Biochemist: The target is an ACT domain-containing protein from an Acidobacteriota bacterium: MPIRLYMPETRYAVASVPLEFYAEVAIRLQAIEGFVSMTRDKEEVTVILAEEDWNSISDAFPGSEAQTHRRMIRFDTVLDFSVVGFISEISRALADADISILSISTYKTDAVLVHESRFDDAVNAVKRALITLNFTHLAQH

The starting binder is a nanobody, numbered sequentially along its chain: EVQLVESGGGLVQTGDSLRLSCAASGSIPGVFAMAWFRQAPGKQRELVARVNIGGSTTYADFAKVRFTISRDTAKQTVYLQMSSLRPEDTAVYYCAVFTSIRDYWGQGTQVTVSS

Backbone model:
């Protein structure tokens, strides 16, 4: 199971935007060409995007809080939903290295965000886990 | 192109008051908030006060007691009443208008508070 890593140089922001701005922030996000994730629940709107893109819109949304200086490690292989434990094994490897993450999933990909100061260590931990995971999955098929 | 024009800045003494005004040169559709920001030399621009189109306001901690933001709903004009001014309030003050699709910024007005 070949898994490609996508690791852009881009810094990412994870922002919490007050619910009252949901409609306005959603429209602003439509103009952003890069990665955008928006999750709304009853408490907040969480937005994940390039730090530069967050900075370009954040003045309009006071009361927002953001964590910045994040780097992305994205797994660019479409995973069969029956593959059990992929993100769990990646998350365990990063936890064993004492690296805090935020995980992001789309239909076709999984990704993690880590603080830039831990990025190199995170990449090494992920690569080791991928070797183990590929071997383990091959043995099960 | 619609422009924001600030007025009311200047040189004042500690303890003085100033009222800043900001008017749009034409109608701006889709406004959801208006605000004042400031930037002192060598510092990042920071929010001073914001008023939402529905009238609710937000203030930075340094402004809560001494500054009041208000708007003229008929004219798309926003005001900042500044009282008990201090030397640390010295900055360029910028008017901002936020719409669904973009931010509008004035060119700024200098406020200088002497000891």
């Amino acid at each position: 199971m070949p898994i490609r890593l996508y690791m852009p140089e881009t810094r990412y922001a994870v922002a919490s935007v007050p619910l009252e701005f949901y409609a306005e922030v959603a429209i602003r996000l439509q103009a952003i060409e890069g990665f955008v994730s928006m999750t709304r629940d009853k408490e907040e709107v969480t937005v994940i995007l390039a730090e530069e893109d967050w900075n370009s819109i954040s003045d309009a949304f006071p009361g927002s809080e953001a964590q910045t200086h994040r780097r992305m490690i994205r797994f660019d292989t479409v995973l069969d939903f029956s593959v059990v434990g992929f993100i769990s094994e990646i998350s365990r490897a990063l936890a064993d290295a004492d690296i805090s993450i935020l995980s992001i999933s789309t239909y076709k990909t999984d990704a993690v965000l880590v603080h830039e100061s831990r990025f190199d260590d995170a990449v090494n931990a992920v690569k080791r886990a991928l070797i183990t995971l590929n071997f383990t999955h091959l043995a099960q098929h | 192109e619609v422009q924001l024009v600030e007025s009311g800045g200047g040189l004042v003494q500690t303890g003085d008051s100033l009222r800043l005004s900001c008017a749009a040169s034409g109608s701006i559709p889709g406004v959801f908030a208006m605000a004042w920001f400031r930037q002192a030399p060598g510092k990042q621009r920071e929010l001073v006060a914001r008023v939402n189109i529905g009238g609710s306001t937000t203030y930075a901690d340094f402004a809560k007691v001494r500054f009041t933001i208000s708007r003229d709903t008929a004219k798309q004009t926003v005001y900042l009443q500044m009282s008990s001014l201090r030397p640390e309030d010295t900055a360029v003050y910028y008017c901002a208008v936020f719409t669904s699709i973009r931010d509008y910024w004035g060119q700024g007005t200098q406020v200088t508070v002497s000891s």

How does it sit?

Structural biologist: These structures and binding effects are all computed, and none of the binders has been made or assayed. The binder's CDR3 lies along a target helix, where the backbones of T99, S100 and R102 hydrogen-bond to the target's R28 and D103 forms a salt bridge with it. F32 in CDR1 rests on that helix's E24. The binder's F37, F98 and W105 surround the target's D59, which pairs with framework R45. R50 in CDR2 reaches the target's F21, A60 and P62.

Biochemist: I only have budget for mutations predicted to improve binding. Does D103→Y qualify?

Structural biologist: It doesn't; predicted binding falls sharply. The CDR3 aspartate sits near the target's like-charged D59 but pairs with R28. With tyrosine, no reliable complex emerges. Losing the charge pair may outweigh any relief from repulsion.

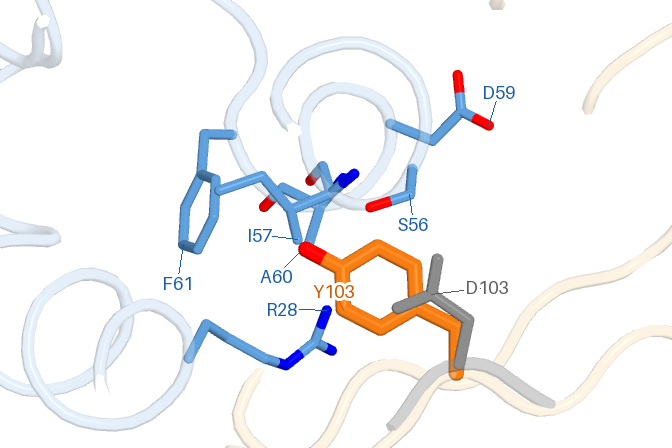
D103→Y overlaid on the earlier pose near target R28 and D59, with the old side chain gray, the new one orange and target residues blue. The close-ups each come from a single predicted structure, whose polar contacts are dashed; a bond that most other predictions lack is treated as absent in the text.

Biochemist: Is I101→L a stronger or weaker predicted binder than the best design so far?

Structural biologist: Stronger, so it is carried forward. This CDR3 isoleucine only grazes the target's I27 and R28, and leucine grazes just R28. The binder's S100 stops packing on I27, and both S100 and R102 lose their backbone hydrogen bonds to R28. Those losses don't explain a gain, though moving the side chain's branch away from the backbone may let the loop settle differently.

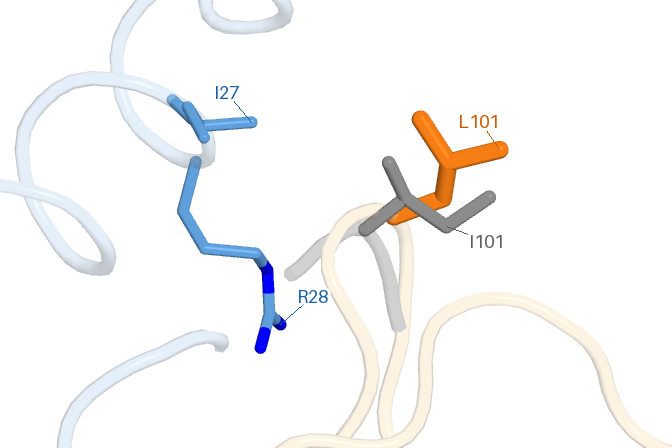
I101→L beside target I27 and R28.

Biochemist: What is the net predicted effect of R50→K on that design?

Structural biologist: A large loss in binding. Arginine lies against the target's loop residues F21 and P62 and hydrogen-bonds to the backbone of A60. Lysine keeps the charge but yields no dependable pose, suggesting that arginine's reach and flat guanidinium group matter.

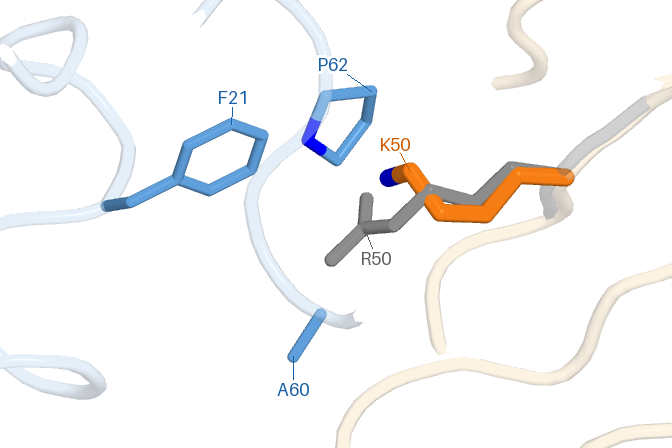
R50→K overlaid on the earlier pose, with target F21, A60 and P62.

Biochemist: We are deciding what to keep. Should D103→P bind worse than the best design so far?

Structural biologist: Yes, it is expected to bind far worse, and its placement is uncertain. Like tyrosine, proline gives up the charge that pairs with the target's R28. It also restricts the backbone, which could distort the base of CDR3.

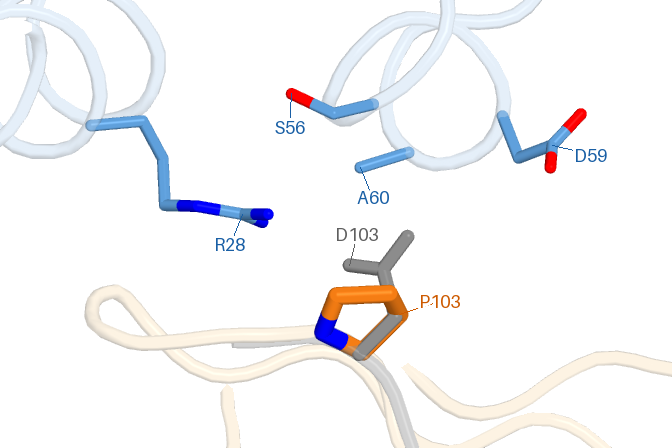
D103→P overlaid on the earlier pose near target R28 and D59.

Biochemist: Does R102→N lose or gain predicted affinity?

Structural biologist: It loses affinity. The CDR3 arginine only brushes the target's R28, whereas asparagine makes a backbone hydrogen bond to it. The binder's S100 also recovers its own bond to R28 and its packing on I27, while F32 loses contact with the target's A60. Restoring the starting bonds to R28 apparently isn't enough to help.

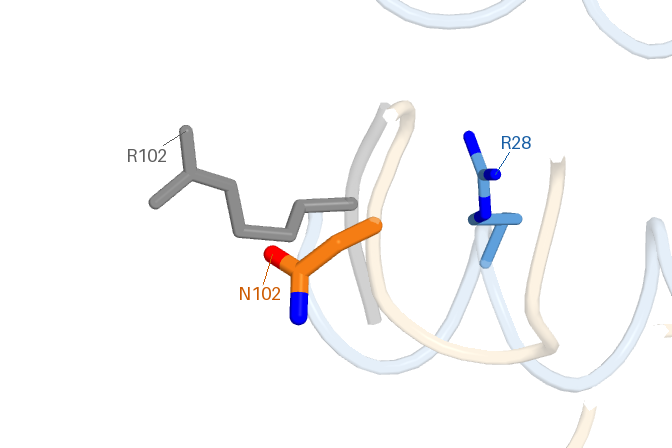
R102→N beside target R28.

Biochemist: Is the computed effect of R50→F on affinity positive, negative or null?

Structural biologist: Strongly negative, with no trustworthy binding arrangement. An aromatic ring might seem suited to the target's F21 and P62, but it cannot replace arginine's hydrogen bond to the A60 backbone. The site seems to need more than a nonpolar surface.

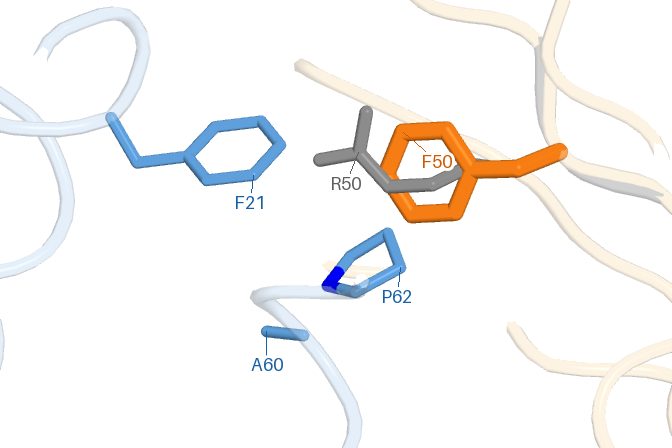
R50→F overlaid on the earlier pose, with target F21, A60 and P62.

Biochemist: Does S100→A qualify for my budget?

Structural biologist: It qualifies; predicted binding rises greatly, and I101→L + S100→A becomes the best design so far. The CDR3 serine lightly touches the target's I27 and R28, and alanine does the same while also brushing A31. The larger change is in CDR2, where R50 gains a salt bridge and N52 a hydrogen bond, both with the target's E24. I infer that a small nonpolar side chain suits this face of the helix and lets the binder sit where CDR2 can reach E24.

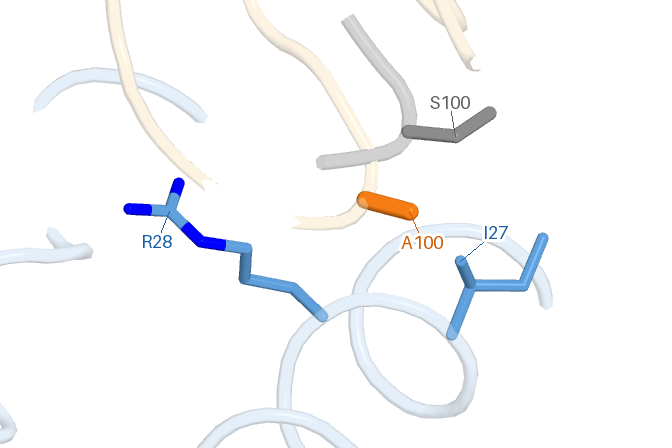
S100→A beside target I27 and R28.

Biochemist: Is F98→W modelled as stronger or weaker than that design?

Structural biologist: Much weaker. This CDR3 phenylalanine packs against the target's D59 and A60, and the tryptophan version has no convincing pose. The larger ring may not fit a space shared with the binder's F37 and W105.

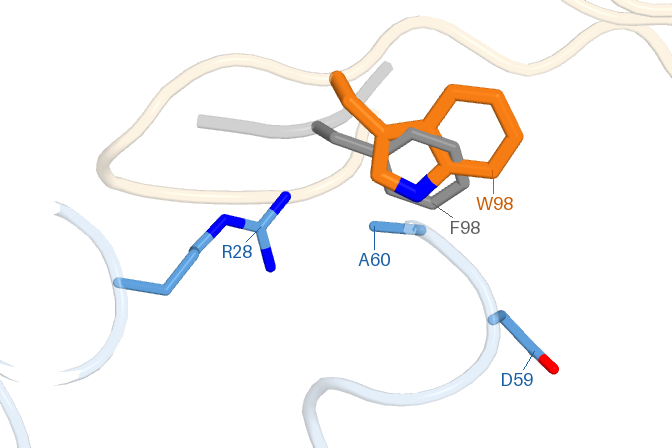
F98→W with target R28, D59 and A60.

Biochemist: What net effect is predicted for F32→L?

Structural biologist: A net loss. In the best design so far, the CDR1 ring touches the target's E24 and R28 on one helix, plus A60 and F61 from another stretch of chain. Leucine keeps R28 and picks up I27 but loses the rest. It is hydrophobic, yet probably too small to span both stretches.

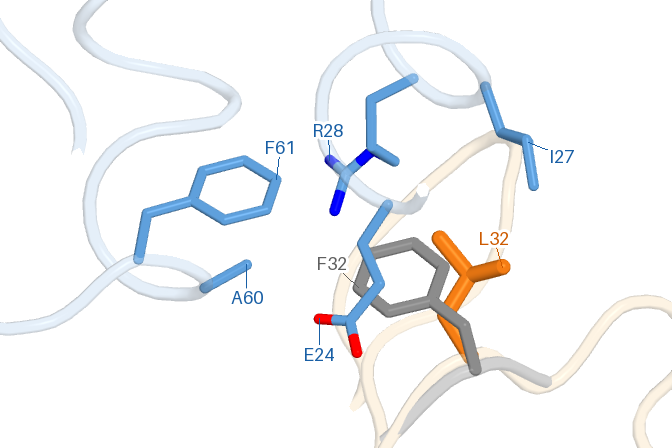
F32→L among target E24, I27, R28, A60 and F61.

Biochemist: Should we expect T99→M to bind worse than the best design so far?

Structural biologist: Yes, far worse in the prediction, which finds no secure placement. The threonine now makes only glancing contact with the target's R28, so contacts say little about why. Its short, branched side chain may support the shape of CDR3 in a way flexible methionine cannot.

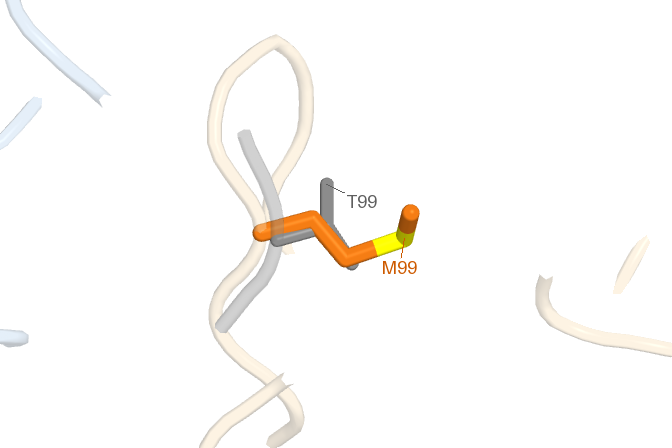
T99→M overlaid on the earlier pose, with no target residue close enough to draw.

Biochemist: Does A100→H lose or gain affinity in the prediction?

Structural biologist: It loses a great deal. Histidine packs on the target's I27, which alanine only skims, and the binder's R102 regains its backbone hydrogen bond to R28. But R50 and N52 both lose their bonds to the target's E24. The ring may shift the binder enough to disengage CDR2.

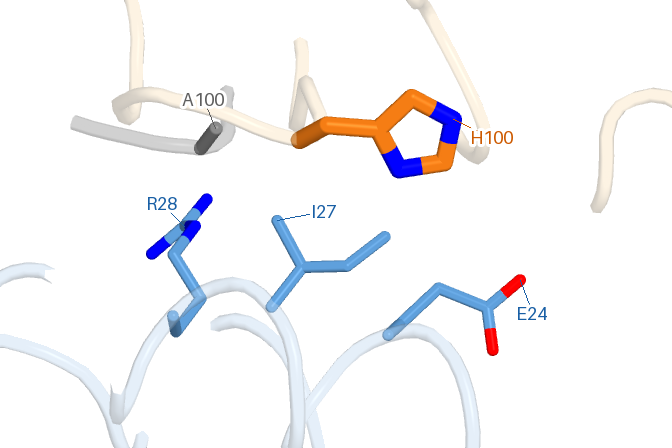
A100→H with target E24, I27 and R28.

Biochemist: And A100→G: is the predicted effect positive, negative or null?

Structural biologist: Negative, by a wide margin. Glycine makes a backbone hydrogen bond to the target's R28, as does the binder's R102, yet the R50 and N52 bonds to E24 vanish again. Being small is therefore not enough. Alanine's methyl group may act as a spacer against the helix or steady the loop.

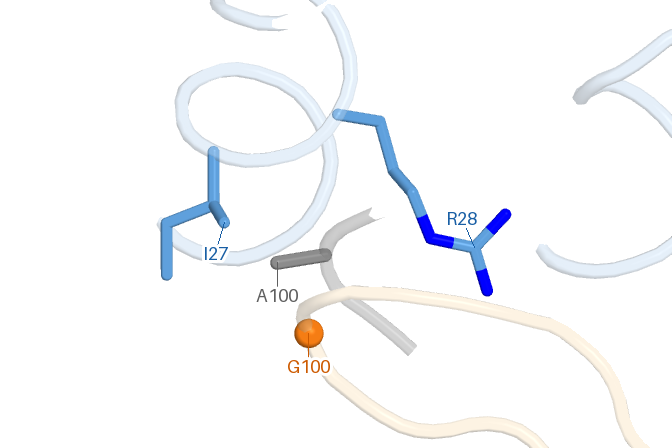
A100→G beside target I27 and R28.

Biochemist: Does F32→R earn a place in the budget?

Structural biologist: It doesn't; computed binding drops steeply, and no credible complex forms. Arginine could in principle pair with the target's E24, but it would put a positive charge near R28 and remove the ring that rests on A60 and F61. Together with leucine, this points to a need for broad, flat packing.

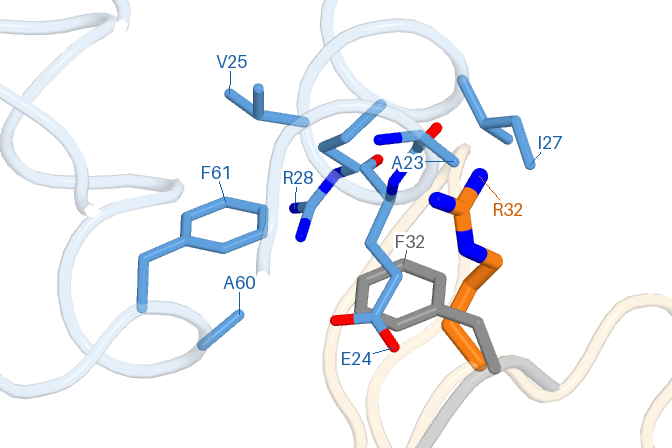
F32→R overlaid on the earlier pose, among target E24, R28, A60 and F61.

Biochemist: Is A100→Y expected to be stronger or weaker than the best design so far?

Structural biologist: Weaker, though by less than histidine or glycine. Tyrosine replaces alanine's light contacts with packing on the target's E24 and I27, and the binder's R102 again bonds to R28. Once more R50 and N52 lose their hold on E24. The added packing may partly compensate, which would explain why the penalty doesn't simply follow size.

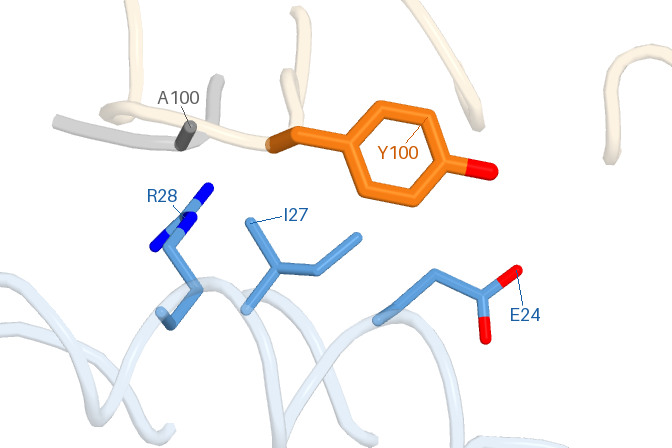
A100→Y with target E24, I27 and R28.

Biochemist: What is the net modelled effect of R50→M?

Structural biologist: A heavy loss, with no well-defined pose. Arginine now combines packing on the target's F21 and P62, the hydrogen bond to A60's backbone and the salt bridge with E24. Methionine mimics its nonpolar stem but lacks its charged tip. Lysine, phenylalanine and methionine each seem to supply only part of what arginine offers.

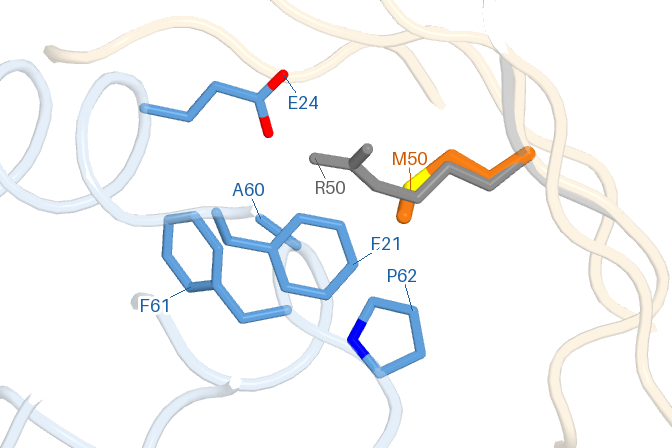
R50→M overlaid on the earlier pose, with target F21, E24, A60 and P62.

Biochemist: Should T99→W bind worse than the best design so far?

Structural biologist: Yes, much worse by prediction, and it cannot be placed reliably. Threonine's faint contact with the target's R28 doesn't account for that. As with methionine, a larger side chain may disturb CDR3 itself.

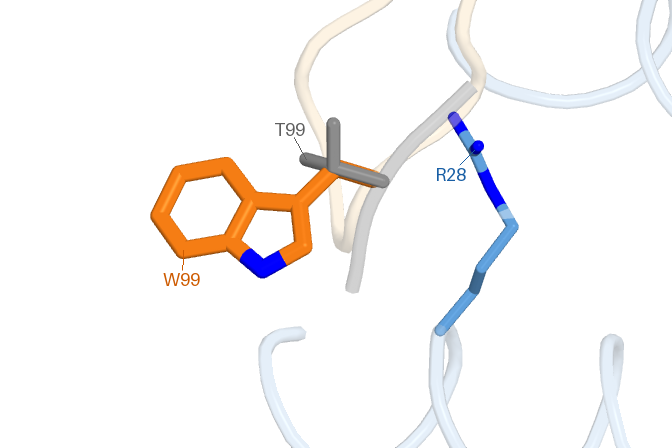
T99→W overlaid on the earlier pose near target R28.

Biochemist: Which design comes out best overall?

Structural biologist: The one carrying S100→A + I101→L, which has a confidently modelled interface and is predicted to bind far better than the start: EVQLVESGGGLVQTGDSLRLSCAASGSIPGVFAMAWFRQAPGKQRELVARVNIGGSTTYADFAKVRFTISRDTAKQTVYLQMSSLRPEDTAVYYCAVFTALRDYWGQGTQVTVSS

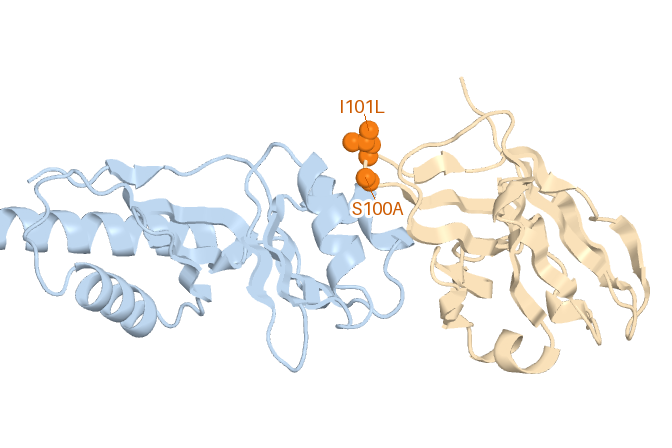
The whole final complex, with the target pale blue, the binder pale orange and the mutated side chains as orange spheres.

Biochemist: What does this target want from a binder?

Structural biologist: The predictions favor arginine at binder position 50, linking the target's E24, A60, F21 and P62, with N52 also bonding to E24 and framework L47 resting on P62. They favor phenylalanine at 32, spanning the target's E24, R28, A60 and F61, and at 98, against D59 and A60. The binder's F37, R45 and W105 complete the surface around D59, though no candidate varies them.

In CDR3 they favor threonine at 99, alanine at 100, leucine at 101 and arginine at 102, although these hardly touch the target and probably act through loop shape and positioning. Aspartate is preferred to tyrosine or proline at 103, but its salt bridge to the target's R28 is absent from the final model, so that pairing may not be the whole reason.

They argue against replacing R50, enlarging positions 98 or 99, removing the ring at 32, or putting glycine or a ring at 100. Extra backbone hydrogen bonds to the target's R28 are a poor guide, since the best predicted design does without them and engages E24 through CDR2 instead.